Researcher: The target is a bacterial translation elongation factor-like protein.

Target sequence: MNLADKGKKLGIVTHFYDKIGVGIVKLDSNLKVGDKLKFSGNNTDFEQVISQMQFDHKDIETAKKGQEVGIKLDGVVKKGDSAYIL

Starting binder: MLSLLEIVDRRQEEIAEKAKSVEELKRELEELLRKVERIVEENGGDPELVRILGRSYIAANWYIKIAEEAAAAQ

Predicted complex (target, then binder):
């Protein structure tokens, strides 16, 4: 098993808007559009490249450790799922 | 008993389902979020309520963005 498959811990999912496919992630690391993430939990296991995210009232290209950001997700997540930067 | 977050989530979904235009969608979502802002103010800016408001703004912006893209495609 390659440790690179897990990547660096990015943060935790704090909420999911299932009707629009948007996950709220509390960041433990900086993040930018174009980064590849892995989401992992009991019933969650998928990867995606970040194409759109928001903070406050607007689209952002970069986000900082400590922020809660909205990310358009390719899959379904639950509160408490982990996110990793690959 | 539903939490404030769940109440606001459901109301945003209802607004998005019923709105007949992007303009109506924006107006209704802004009105809803003004009510949530008043709740935050009435409760002294409680940090959990502030987080709910912030998340609800993110969702509203995505609802609007999706509607704008759909309108532009037609």
């Amino acid at each position: 098993m390659n440790l690179a498959d897990k990547g660096k811990k990015l943060g935790i999912v704090t909420h999911f808007y299932d009707k629009i496919g948007v996950g709220i992630v509390k960041l433990d690391s900086n993040l930018k559009v174009g980064d590849k993430l892995k989401f992992s939990g009991n019933n969650t296991d998928f990867e995606q490249v970040i194409s759109q995210m928001q903070f406050d009232h607007k689209d952002i290209e970069t986000a900082k450790k400590g922020q809660e950001v909205g990310i358009k997700l390719d899959g379904v997540v639950k509160k408490g799922d982990s996110a990793y930067i690959l | 008993m539903l939490s404030l977050l769940e109440i606001v989530d459901r109301r945003q979904e209802e607004i998005a389902e019923k709105a007949k235009s992007v303009e109506e969608l924006k107006r209704e979502l802004e009105e809803l979020l003004r009510k949530v802002e008043r709740i935050v103010e009435e409760n002294g800016g409680d940090p959990e309520l502030v987080r709910i408001l912030g998340r609800s703004y993110i969702a509203a912006n995505w609802y609007i963005k999706i509607a704008e893209e759909a309108a532009a495609a037609q």

Modeller: The structures and binding effects discussed here are all computed predictions, not experimental measurements.

Researcher: What is the verdict on W62->F/I66->D in the binder's third helix?

Modeller: Beneficial, by prediction, and both substitutions carry forward. The smaller F62 ring keeps tryptophan's contacts with target V22, Q52, Q54 and K72. Position 66 trades packing against target I20 for a salt bridge with K72, and binder N61 gains packing and a hydrogen bond with target Q54. The charge pairing plausibly helps, but neither substitution can take sole credit.

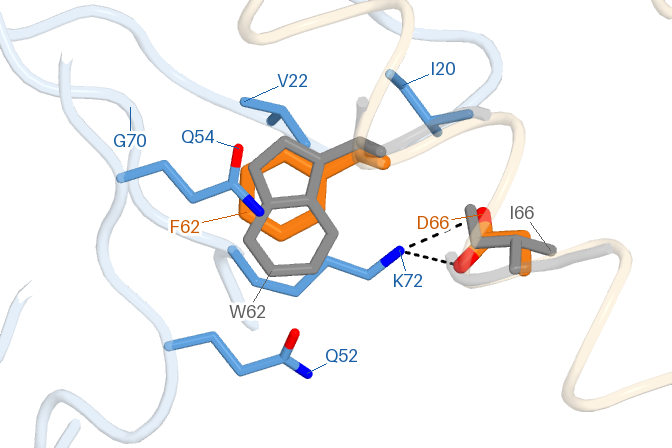
W62->F/I66->D near target I20, V22, Q52, Q54 and K72, with old side chains gray, new ones orange and target residues blue. Each close-up shows one of several predicted models, with close polar atoms joined by dashes; some don't hold up in repeat predictions, and the text doesn't count them.

Researcher: Would passing over Y63->F in that helix mean missing a better binder?

Modeller: No, predicted binding declines, so Y63 stays. Either ring rests against target K19 and I20, so the contacts don't explain why losing the hydroxyl matters.

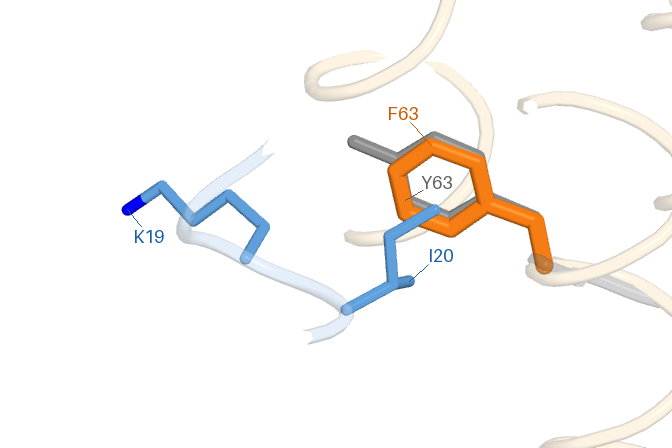
Y63->F beside target K19 and I20.

Researcher: Does D66->W undermine the best design so far?

Modeller: Yes, predicted binding falls sharply. Tryptophan lies against target I20, as the original isoleucine does, but gives up the salt bridge to K72. This suggests that a negative charge is worth more here than hydrophobic bulk, and D66 remains.

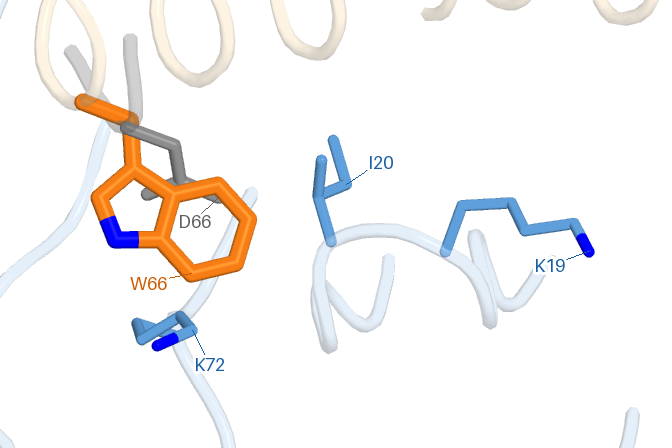
D66->W with target K19, I20 and K72.

Researcher: Can Q12->L/I39->L, in the first and second helices, be regarded as beneficial?

Modeller: No, the pair is predicted to be detrimental and is dropped. Binder Q12 only grazes target Y17, and neither I39 nor the new leucines make lasting target contact. Elsewhere, binder D9 gains a hydrogen bond to Y17, but binder R55 loses its backbone hydrogen bond to that residue, and binder L5 stops packing against target H15. The helices may shift, though either substitution could be responsible.

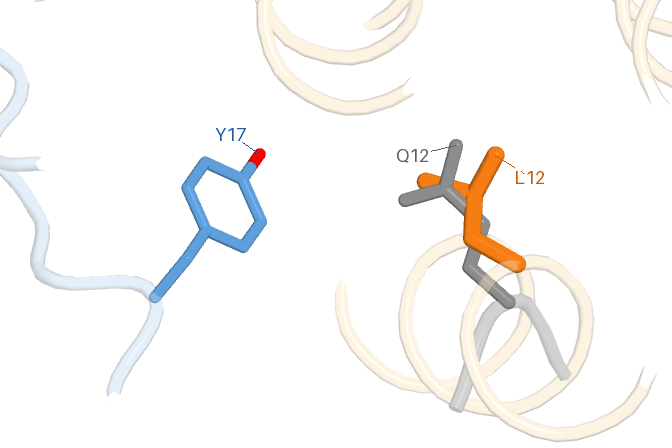
Q12->L near target Y17.

Researcher: What is the verdict on Y57->R, in the third helix?

Modeller: Predicted binding improves, making this the best design so far. Arginine preserves tyrosine's contact with target H57 and adds a salt bridge to neighbouring D56. Its long stem and positive tip seem to suit a loop offering both a ring and an acid.

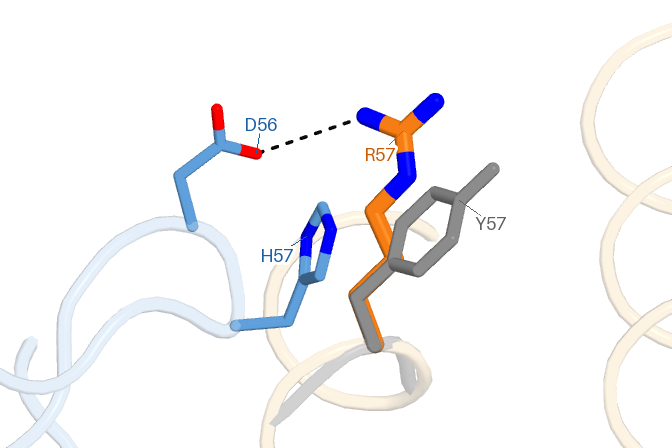
Y57->R beside target D56 and H57.

Researcher: If I skip nearby R55->A, do I miss a better binder?

Modeller: No, it is expected to bind about the same, so R55 stays. Alanine loses the salt bridge to target E68 but retains the backbone hydrogen bond to Y17 and the contact with I24. That salt bridge appears dispensable.

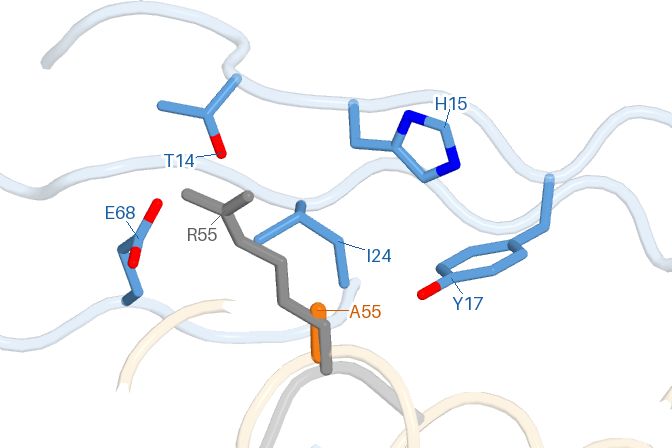
R55->A with target Y17, I24 and E68.

Researcher: Does F62->L undercut what the binder already does well?

Modeller: Yes, severely, in the prediction, and F62 is retained. Phenylalanine sits against target V22, Q52, Q54 and K72, whereas the leucine design cannot be placed reliably on the target. With no new contacts to compare, I can only infer that this strand surface needs a broad aromatic ring.

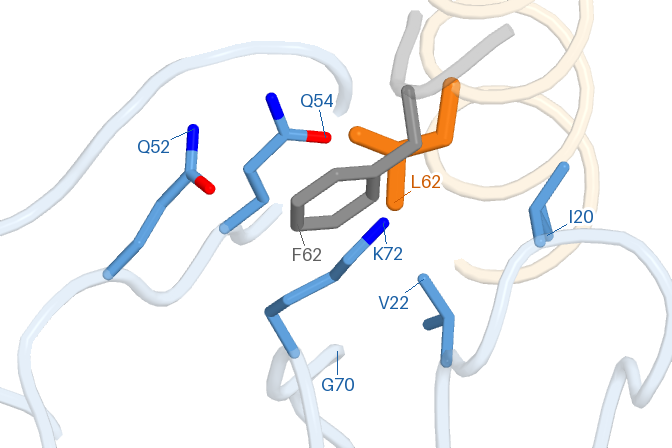
F62->L with target V22, Q52, Q54 and K72.

Researcher: Can A59->S, also in the third helix, count as beneficial?

Modeller: No, it is strongly detrimental to modelled binding and is discarded. Serine touches target Y17 as alanine does, but binder N61 loses its hydrogen bond to the backbone of target H57. A hydroxyl may be costly to bury in a snug, nonpolar spot.

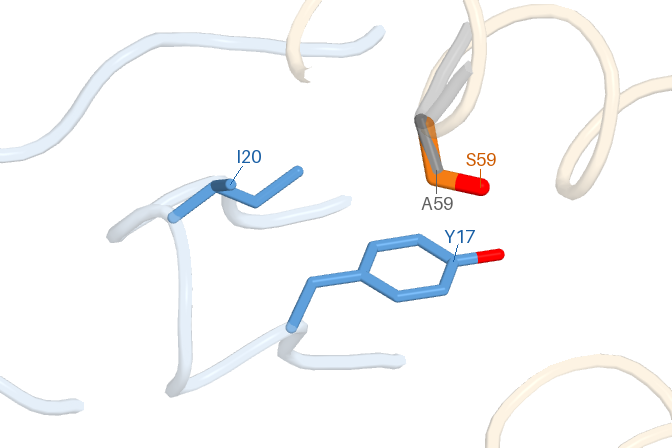
A59->S beside target Y17 and I20.

Researcher: And the verdict on R55->Q?

Modeller: Neutral for predicted binding, so it isn't adopted. Glutamine keeps the backbone hydrogen bond to target Y17 and the packing against I24, and adds another hydrogen bond to Y17. Binder R51 takes over the salt bridge with target E68. As with alanine, the shared contacts seem to matter more than the side chain's tip.

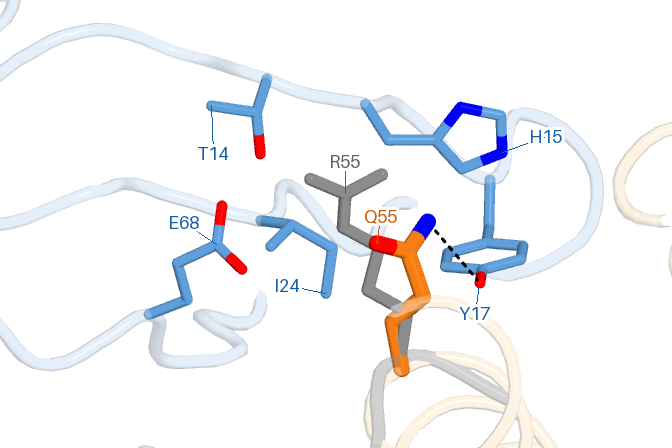
R55->Q with target Y17, I24 and E68.

Researcher: Would leaving out A59->Y cost us a better binder?

Modeller: No, expected binding drops steeply, and A59 stays. Tyrosine reaches target I20 as well as Y17, and binder F62 picks up target G70. In the binder's first helix, however, L5 loses its packing with target H15, and E13 with target K19. The ring may wedge that helix away. Together with serine, this points to a position that must be both small and nonpolar.

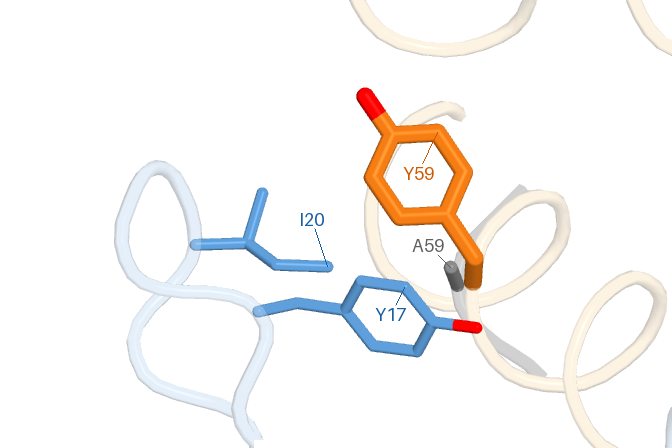
A59->Y beside target Y17 and I20.

Researcher: Does R55->V/F62->Y undermine the best design so far?

Modeller: No, it keeps pace in the predictions, though neither substitution carries forward. Valine holds the contacts with target Y17 and I24, while target E68 pairs with binder R51 instead. Y62 preserves phenylalanine's packing and adds a hydrogen bond to the backbone of target G70. That fits a tolerant position 55 and an aromatic preference at 62.

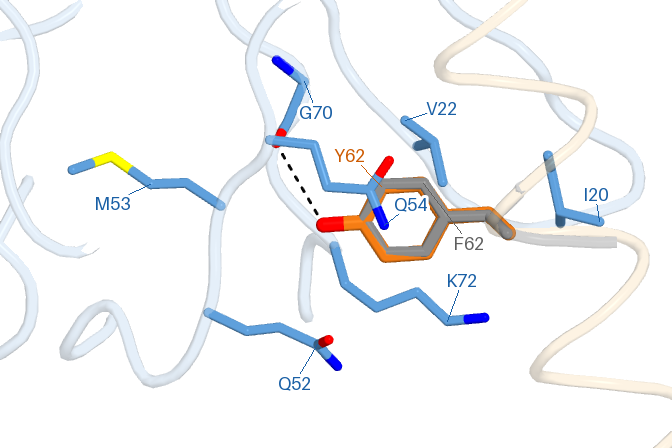
F62->Y among target V22, Q52, Q54, G70 and K72.

Researcher: Can R51->N/I58->V, both in the third helix, be considered helpful for engaging the target?

Modeller: No, the computed effect is a large loss, so both are dropped. Position 51 loses its glancing contact with target E68. Binder I58 nestles against target I24, Q54, F55 and G70, while the shorter valine reaches only Q54 and F55. An underfilled hydrophobic contact is a likely cause, but the two effects aren't separated.

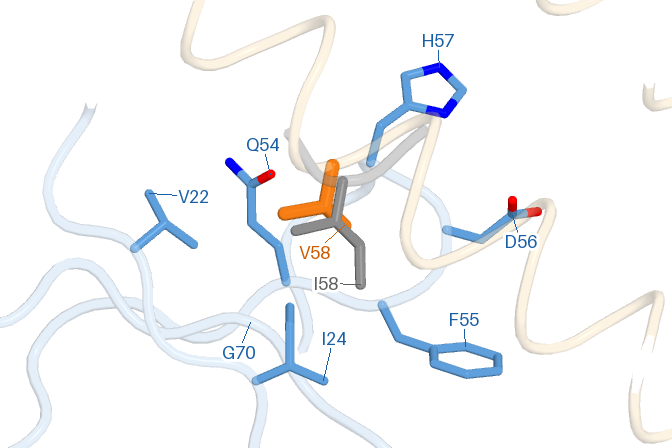
I58->V with target I24, Q54, F55 and G70.

Researcher: What is the verdict on D9->H, in the first helix?

Modeller: Beneficial for predicted binding, and it joins the best design so far. Like aspartate, histidine hydrogen-bonds to target H15 and leans on Y17, but it also packs against H15. A polar ring probably suits these aromatic neighbours by adding contact surface without sacrificing the hydrogen bond.

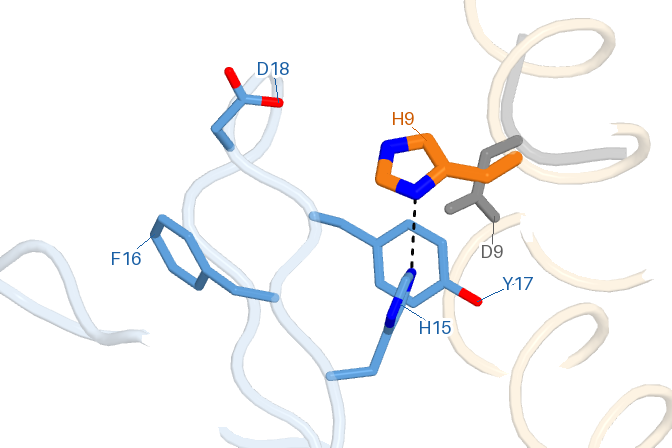
D9->H beside target H15 and Y17.

Researcher: Would setting aside L5->K, a turn earlier, mean missing a better binder?

Modeller: No, modelled binding weakens, so L5 remains. Lysine still lies against target H15, but brings its positive charge close to target K79. The resulting repulsion may explain the decline.

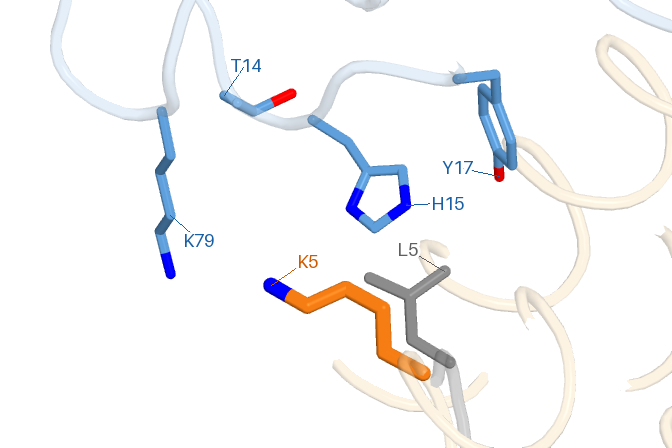
L5->K with target H15 and K79.

Researcher: Does L5->N/E13->Q, in the same helix, undermine the design?

Modeller: Yes, it is predicted to bind less well, and neither substitution is kept. N5 replaces leucine's packing against target H15 with a hydrogen bond. Q13 still touches target K19 and removes glutamate's negative charge from beside target D18. Lost hydrophobic contact may outweigh that relief, although neither change is examined alone.

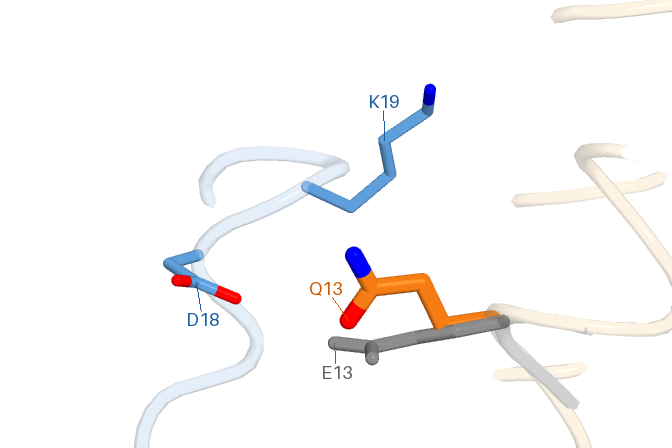
E13->Q near target D18 and K19.

Researcher: Can K65->N, in the third helix, be regarded as beneficial?

Modeller: No, it makes little difference to predicted binding, and K65 stays. Lysine forms a hydrogen bond with target Q52 and a salt bridge with D59, while asparagine merely brushes target Q54. Those polar contacts may offer little advantage over contact with water.

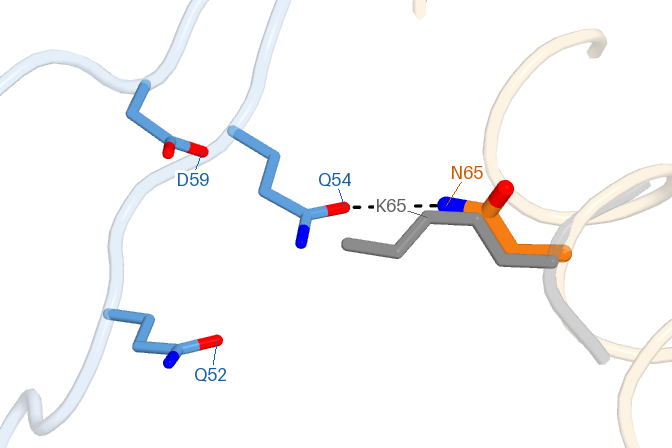
K65->N with target Q52, Q54 and D59.

Researcher: Which design is best overall?

Modeller: The one carrying D9->H/Y57->R/W62->F/I66->D. It is predicted to bind far better than the starting binder, with a confidently modelled interface.

Its sequence: MLSLLEIVHRRQEEIAEKAKSVEELKRELEELLRKVERIVEENGGDPELVRILGRSRIAANFYIKDAEEAAAAQ

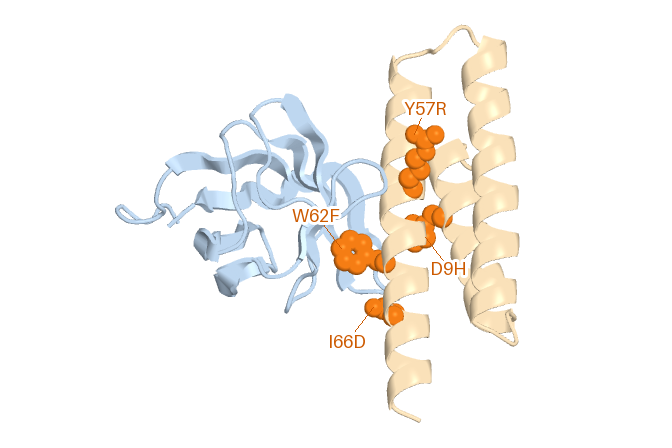
The whole complex, with the target pale blue, the binder pale orange and the side chains of D9->H/Y57->R/W62->F/I66->D as orange spheres.

Researcher: What does this target want from a binder?

Modeller: The predictions favor a closely fitted third helix. That means an aromatic ring at 62 against target V22, Q52, Q54 and K72, alanine at 59 against target Y17, tyrosine at 63 against target I20, and probably isoleucine at 58 to reach target I24 and G70. Binder N61 supplies hydrogen bonds to target Q54 and H57, though it is never varied.

Around that core, they favor complementary charges, with arginine at 57 for target D56 and aspartate at 66 for target K72. Salt bridges from binder positions 55 and 65 appear optional. On the first helix, leucine at 5 and histidine at 9 suit the patch around target H15 and Y17.

They argue against a hydroxyl or a bulky ring at 59, leucine at 62, phenylalanine at 63, tryptophan in place of the acid at 66, and a positive or perhaps any polar side chain at 5.